Biochemist: The target is the HicA toxin of an Actinomycetes toxin-antitoxin system: MPPRHPNKEIREVLKEAEEQGWRVEPPKGRYWSIWCPCEDRHKSTIKISPSNPNYVRELRKKLNRETCWKEVS

The starting binder is a nanobody, numbered sequentially along its chain: QVQLQESGGGLVQAGGSLRLSCKASGIPFSTYGTTWYRQAPGKERELVALIGLSGTARTVDSVKGRFTISRDNVQNTVYLEMNNLKPEDTAVYYCNAANYYDRGNYWGQGTQVTVSS

Folding the sequences together gives this model.
Amino acid sequence: MPPRHPNKEIREVLKEAEEQGWRVEPPKGRYWSIWCPCEDRHKSTIKISPSNPNYVRELRKKLNRETCWKEVS
Amino acid sequence: QVQLQESGGGLVQAGGSLRLSCKASGIPFSTYGTTWYRQAPGKERELVALIGLSGTARTVDSVKGRFTISRDNVQNTVYLEMNNLKPEDTAVYYCNAANYYDRGNYWGQGTQVTVSS
Repeated sequence: MPPRHPNKEIREVLKEAEEQGWRVEPPKGRYWSIWCPCEDRHKSTIKISPSNPNYVRELRKKLNRETCWKEVS
Repeated sequence: QVQLQESGGGLVQAGGSLRLSCKASGIPFSTYGTTWYRQAPGKERELVALIGLSGTARTVDSVKGRFTISRDNVQNTVYLEMNNLKPEDTAVYYCNAANYYDRGNYWGQGTQVTVSS
């Protein structure tokens, strides 16, 4: 079973993806999969239970740099 | 055939207000993530505001408290209300609508906003 209390910050990223039109797939194994609506159709994977406390910050930087992610605070 | 058309831009003095509209045909905005961007001459296009599928509105820090994004599903139109405009808000404003399942990523042609001092 994945961690009993999934990272709230991970859930916020997943919700933001849905709100901006990405496809969000349920986890297969230890990762969520999300798919960009842009013509390049970027795929990103997101750990269900990251151990690194900086994971979400680095994830958002990667999404913004490598995909059509729309970062709005 | 999908079209997004922005309107409502123009010349306004600093401190003034404008309301931009983005009207869609061929898609319902209610199932798209919709975003306003702006681009000043010689600069990269930058995000301004997003309204999500659920209607949750967000704005970037530089316009927070001054700009409001909203959606009217009956008129199939997304708005950007711009108050207390500053010269640095001068740009061409574009709307974008995106949805993975429709394979949709649509842009309007833009509307010019010019804020004079």

Structural biologist: All structures and effects on binding here come from computational prediction, not from laboratory measurement.

Biochemist: The first variant combines T59I in CDR2 with N99V and R103E in CDR3. T59 grazes target V72 and S73, N99 grazes target G21 and P37, and R103 sits near the like-charged target R41. What happens?

Structural biologist: The modelled interaction gets much weaker, with no reliable placement of the binder. Removing a charge repulsion sounds helpful, but any benefit is hidden in this combination.

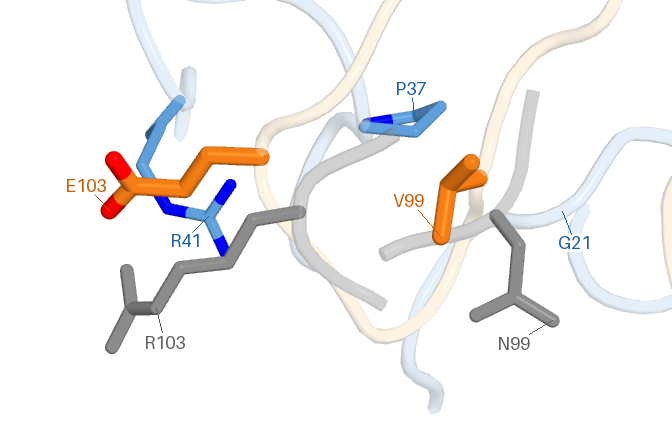
N99V and R103E overlaid on the earlier pose near target G21, P37 and R41, with old side chains gray, new ones orange and target residues blue. Only one of the repeated predictions is pictured each time, with dashes for its possible hydrogen bonds; the discussion ignores those that don't recur across predictions.

Biochemist: What about S54F, R58D and Y100E? In CDR2, S54 hydrogen-bonds to target E19, while R58 touches target V72 and forms a salt bridge with E16. In CDR3, Y100 hydrogen-bonds to target G21 and R41 and rests against W22, R23, W35 and P37.

Structural biologist: They are predicted to impair binding severely, leaving the pose uncertain. Plausible causes include losing a hydroxyl, facing target E16 with an acid and removing a well-packed ring.

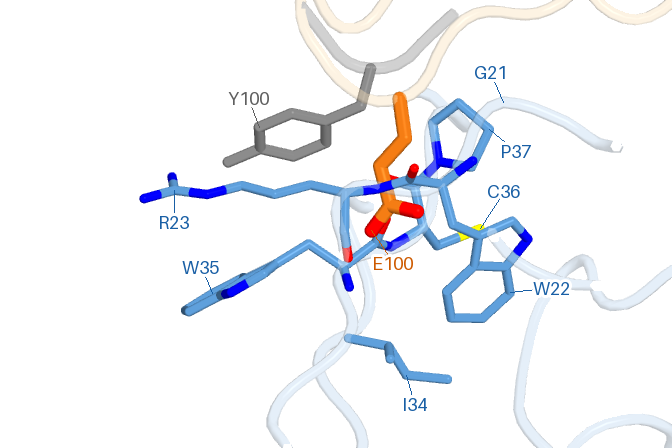
Y100E overlaid on the earlier pose near target G21, R23, W35 and P37.

Biochemist: And T56L, where the CDR2 threonine only brushes target E19?

Structural biologist: Predicted binding is essentially unchanged. Leucine is just as marginal to the interface, so the reference keeps threonine.

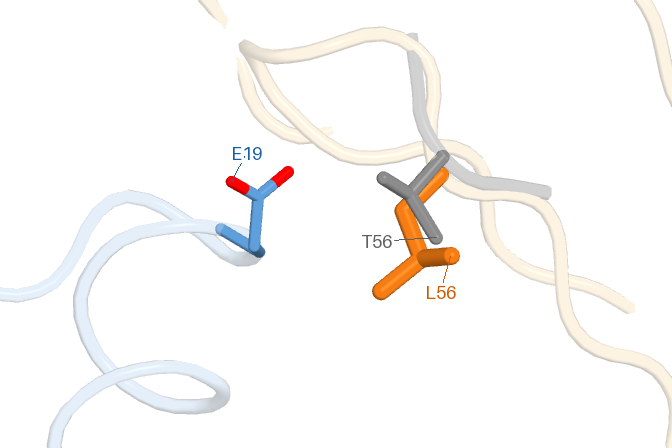
T56L beside target E19.

Biochemist: Take G33K and T35W in CDR1, with Y100I. G33 skims target E19 and Q20, T35 hydrogen-bonds to target K70, and Y100 lies against target W35 and P37.

Structural biologist: This variant is far inferior by the score and has no dependable pose. Larger CDR1 side chains may crowd the interface, while isoleucine lacks tyrosine's flat surface.

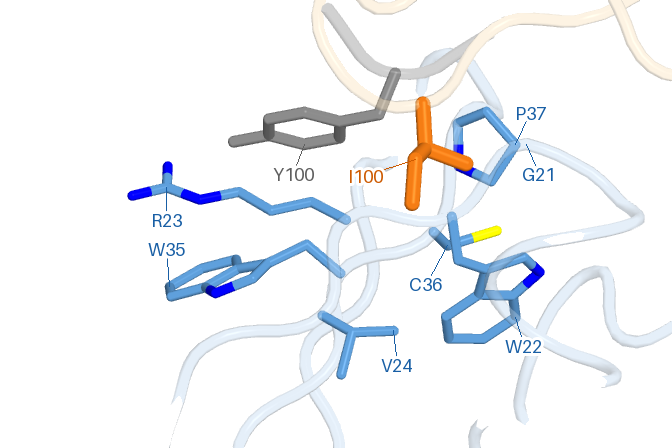
Y100I overlaid on the earlier pose near target G21, R23, W35 and P37.

Biochemist: How do S54P, Y100F and Y101V fare? S54 bonds to target E19 through backbone and side chain, Y100 bonds to target R41, and Y101 leans on target R23.

Structural biologist: Together they are predicted to weaken binding sharply, and the binder's position becomes unclear. Proline has neither a backbone NH nor a hydroxyl to offer target E19, though the other mutations could contribute.

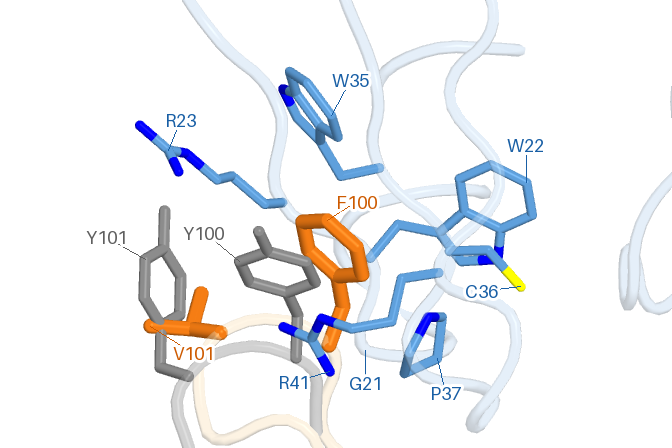
Y100F and Y101V overlaid on the earlier pose near target R23, W35, P37 and R41.

Biochemist: Consider T35E, R103F and G104Q. T35 bonds to target K70, R103 neighbours target R41, and G104 in CDR3 lightly touches target P37.

Structural biologist: The modelled interaction gets far weaker, without a trustworthy pose. Glutamate could in principle pair with target K70, but may not fit here; the individual effects cannot be separated.

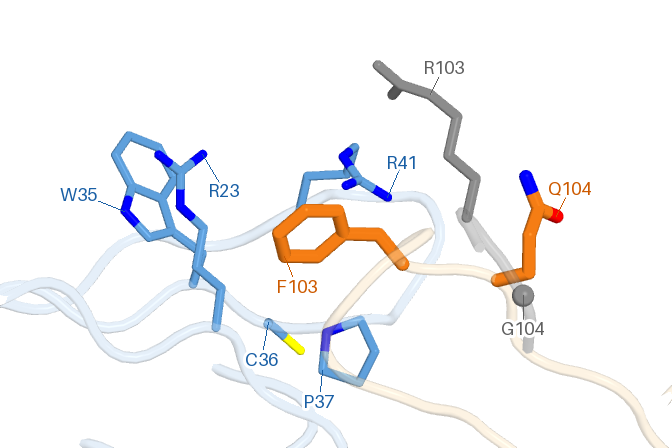
R103F and G104Q overlaid on the earlier pose near target W35, P37 and R41.

Biochemist: What does G104F do alone, replacing that glycine at the edge of target P37?

Structural biologist: It is predicted to improve binding and becomes the reference. The ring makes no lasting target contact, but binder N105 gains a hydrogen bond to the backbone of target P37, and R103 no longer sits close to target R41. Binder Y37 loses contact with target K70, and Y100 with target W22. I infer that replacing the flexible glycine reshapes CDR3 favorably.

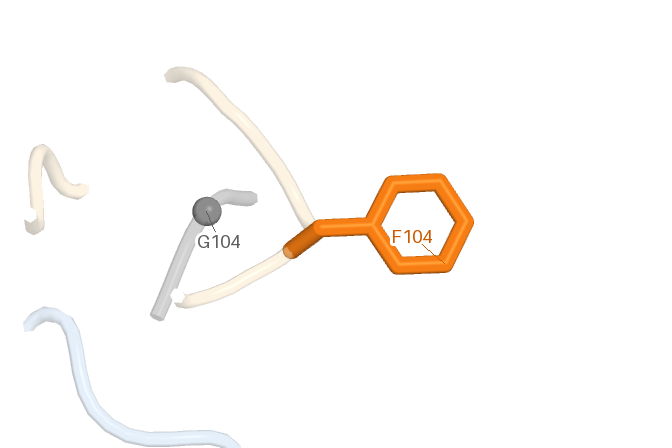
G104F, with no target residue close enough to be drawn.

Biochemist: And Y101V by itself, changing the tyrosine that leans on target R23?

Structural biologist: It is about level by the score, so the reference stays. Valine makes no persistent contact. Binder F104 gains contacts with target P37 and E39, but L50 and Y100 lose some of theirs, and R103 again approaches target R41. The ring at 101 seems dispensable.

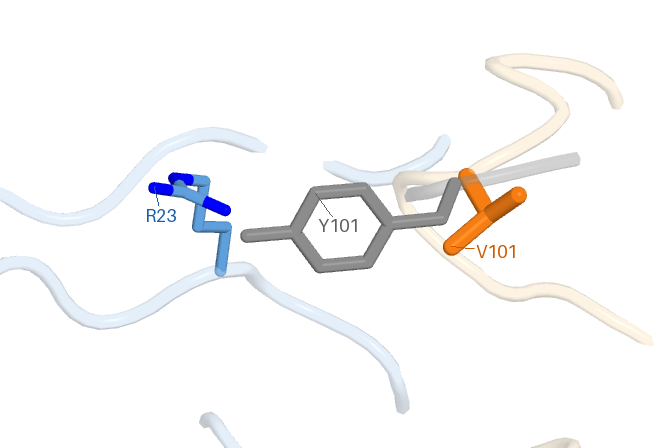
Y101V beside target R23.

Biochemist: What about S54D, at the serine that hydrogen-bonds to target E19?

Structural biologist: That mutation alone is predicted to impair binding greatly, with no convincing pose. Aspartate probably repels the target glutamate, and it cannot donate a side-chain hydrogen bond as serine does.

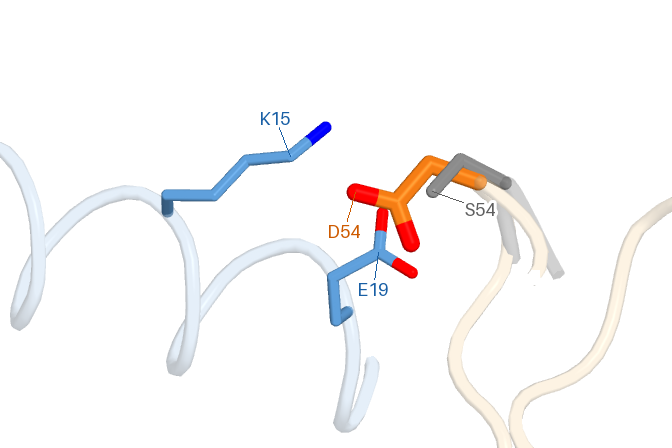
S54D overlaid on the earlier pose near target K15 and E19.

Biochemist: How about G33P, where the glycine skims target E19 and Q20?

Structural biologist: The modelled interaction stays about as strong. Proline nestles against target E19, Q20 and G21, while binder R58 loses its packing against target E16. The added contact brings no net gain, so it is not kept.

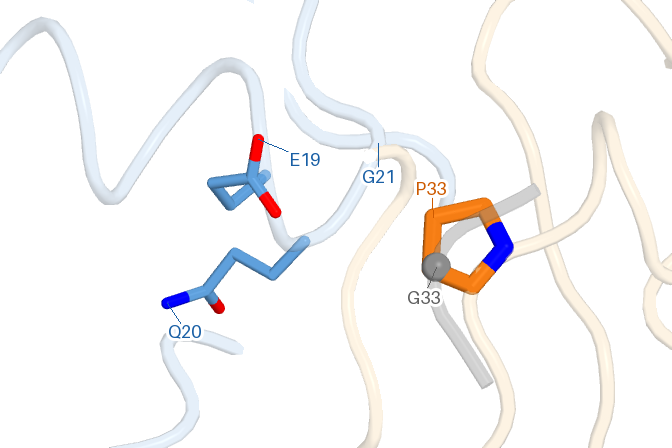
G33P beside target E19, Q20 and G21.

Biochemist: Now S54T, N99S and F104A. S54 bonds to target E19, N99 grazes target G21 and P37, and F104 has no stable partner.

Structural biologist: The variant is inferior by the score. Threonine preserves the bonding to target E19, and S99 and A104 touch the target only lightly. Binder N105 loses its bond to target P37, Y100 loses its backbone bond to target R41, and the repulsion at R103 returns. This largely reverses the changes seen with G104F, hinting at the smaller residue at 104 without isolating it.

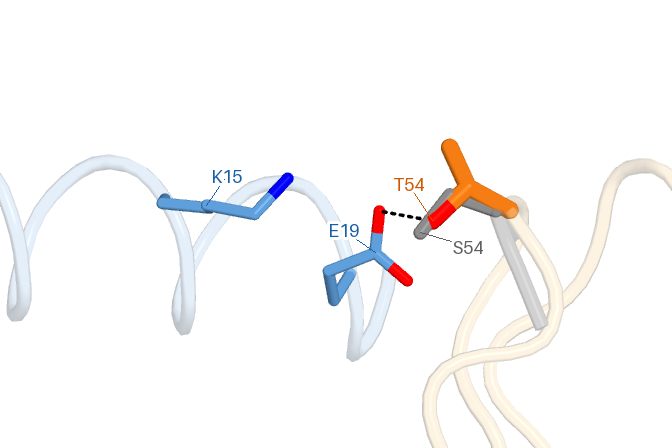
S54T beside target K15 and E19.

Biochemist: What of L50E? This CDR2 leucine rests against target Q20 and K70.

Structural biologist: It is predicted to weaken binding drastically, and no reliable pose emerges. A nearby lysine does not guarantee a salt bridge. Leucine probably covers the hydrocarbon stem of target K70, where burying a charge would be costly.

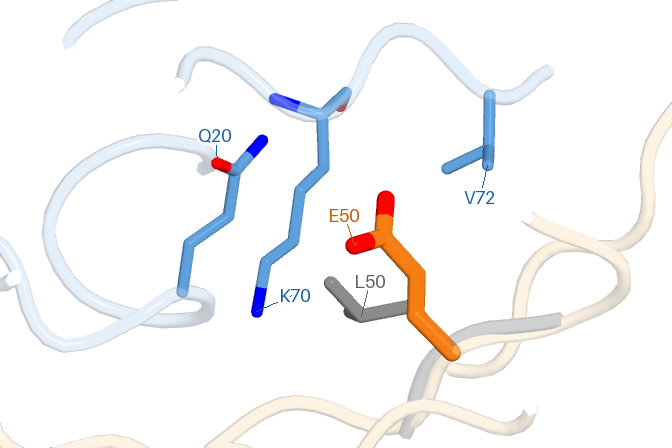
L50E overlaid on the earlier pose near target Q20, K70 and V72.

Biochemist: Then G52L, Y100I and N105V? G52 in CDR2 brushes target E19, Y100 contacts target G21, R23, W35, P37 and R41, and N105 bonds to the backbone of target P37.

Structural biologist: The modelled interaction becomes much weaker and the arrangement uncertain. Valine cannot make asparagine's side-chain bond, the ring at 100 is gone, and leucine may crowd position 52. Any of these could matter.

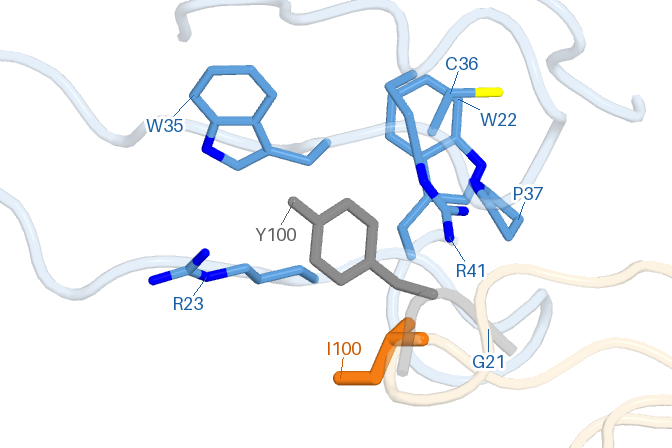
Y100I overlaid on the earlier pose near target R23, W35, P37 and R41.

Biochemist: Take G33A, L53I and Y101S. G33 skims target E19 and Q20, L53 in CDR2 touches target E19 and bonds to it through its backbone, and Y101 leans on target R23.

Structural biologist: These are predicted to strengthen binding, and all enter the reference. A33 settles against target Q20, I53 keeps the backbone bonds but not the packing, and S101 has no steady partner. Binder D102 and N105 gain backbone hydrogen bonds to target R41 and E39, respectively. A snugger CDR1 or a better-seated CDR3 could explain it, but no single mutation can claim the credit.

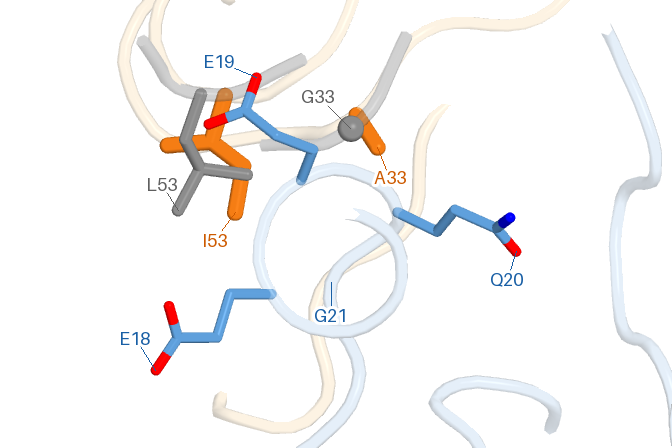
L53I and G33A beside target E18, E19, Q20 and G21.

Biochemist: What about S54N, Y100L and R103Y? S54 bonds to target E19, Y100 lies against target R23, W35 and P37, and R103 now just grazes target E39 and R41.

Structural biologist: By the score this is greatly inferior, and the binder cannot be placed with confidence. Asparagine may not reproduce serine's bonding geometry, and leucine may fit poorly in the ring's place.

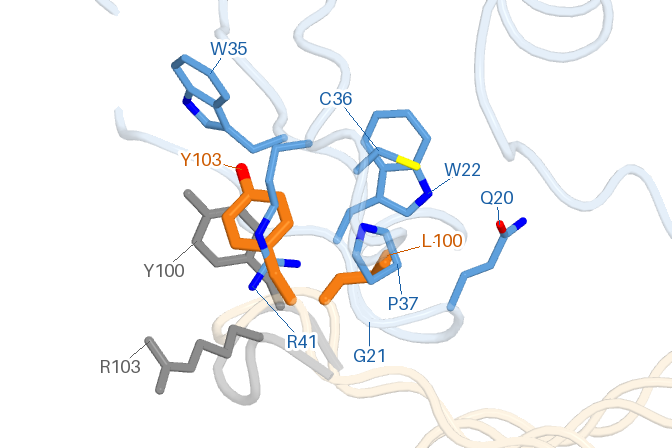
Y100L and R103Y overlaid on the earlier pose near target G21, W35, P37 and R41.

Biochemist: And I53W, Y100F and R103K? I53 makes backbone bonds to target E19, Y100 spans target G21, R23, W35, P37 and R41, and R103 brushes target E39 and R41.

Structural biologist: They are predicted to impair binding heavily, although a pose persists. W53 lies against target E19 and bonds to the backbone of E18, F100 retains tyrosine's contacts, and K103 stays peripheral. Binder R58 loses contact with target S73, but these modest shifts do not explain so large a drop.

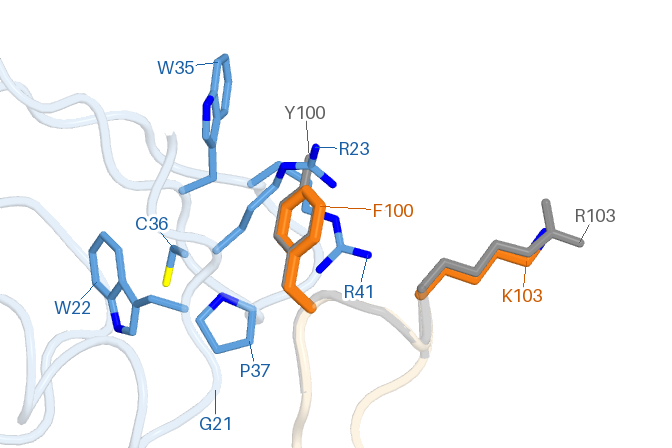
Y100F and R103K near target G21, R23, W35, P37 and R41.

Biochemist: How do G55Y, R58M and N99Q turn out? G55 in CDR2 grazes target E19, R58 rests on target V72 and S73, and N99 skims target G21 and P37.

Structural biologist: The modelled interaction gets far weaker, with no settled pose. Tyrosine may strain a turn that suits glycine, and methionine removes a positive charge near target E16, but both explanations are tentative.

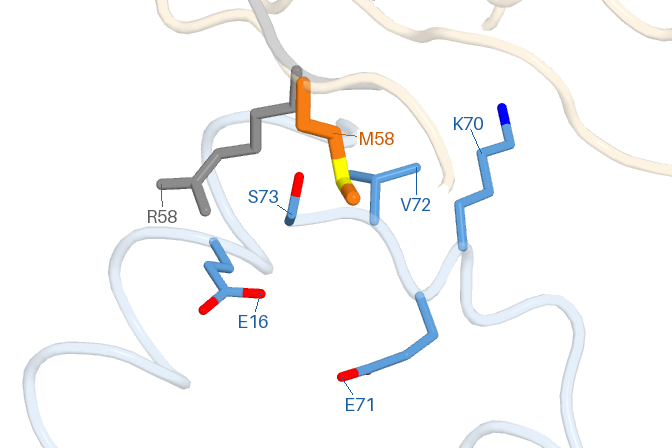
R58M overlaid on the earlier pose near target E16, K70, V72 and S73.

Biochemist: Consider T59E, F104R and N105E. T59 now makes backbone bonds to target S73, F104 brushes target E39, and N105 hydrogen-bonds to target P37 and E39.

Structural biologist: This variant is superior by the score and becomes the reference. E105 forms a salt bridge with target K70 and touches C38. R104 makes a backbone bond with target P37 and lies against E39. E59 merely grazes target V72, while binder D61 takes up backbone bonding to target S73 and R58 bonds to the backbone of target V72. Binder T35 loses its bond to target K70, and Y100 its contact with target P37. Better charge matching is a plausible reason, though the mutations are not separated.

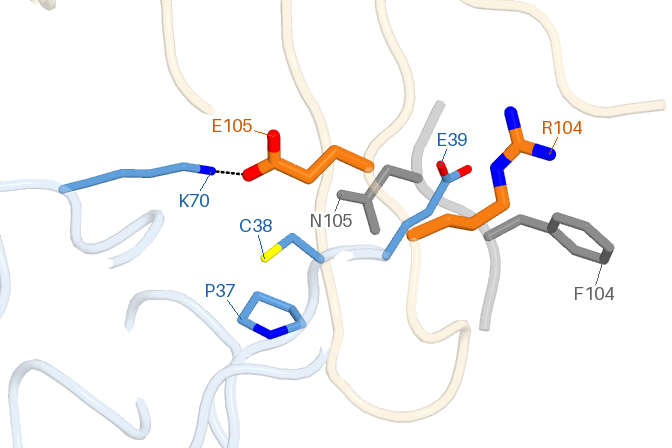
N105E and F104R beside target P37, C38, E39 and K70.

Biochemist: Which design is best overall?

Structural biologist: That last one, which carries G33A, L53I, T59E, Y101S, G104R and N105E relative to the start. Its interface is confidently modelled, and it is predicted to bind far better than the starting nanobody.

Its sequence is: QVQLQESGGGLVQAGGSLRLSCKASGIPFSTYATTWYRQAPGKERELVALIGISGTAREVDSVKGRFTISRDNVQNTVYLEMNNLKPEDTAVYYCNAANYSDRREYWGQGTQVTVSS

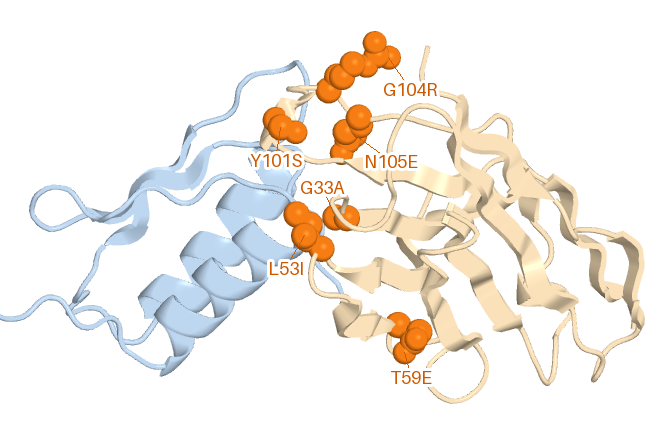
The final complex, with the target pale blue, the binder pale orange and side chains that differ from the start as orange spheres.

Biochemist: So what does this target want from a binder?

Structural biologist: The predictions favor surrounding target K70 with hydrophobic leucines at binder positions 47 and 50, a hydrogen bond from N96 and a salt bridge from E105. At target E19, they favor backbone bonds from position 53 and a small hydroxyl side chain at 54, with a compact A33 against target Q20. Binder R58 supplies a positive charge for target E16, while V60 and D61 hold the target's tail at V72 and S73.

In CDR3, they favor tyrosine at 100 against target R23 and W35; every variant replacing it fares much worse, though always with other mutations present. Binder A98 rests on target P37, and the backbones of 103 and 104 bond to target E39 and P37. Position 104 appears to prefer a large side chain, perhaps to shape the loop, while 56 and 101 tolerate the substitutions tried.

The clearest things to avoid are acids at 50 and 54, each predicted to be very damaging on its own. Bulky residues at 35, 52, 53 and 55 are also suspect, although that evidence comes only from combined mutations.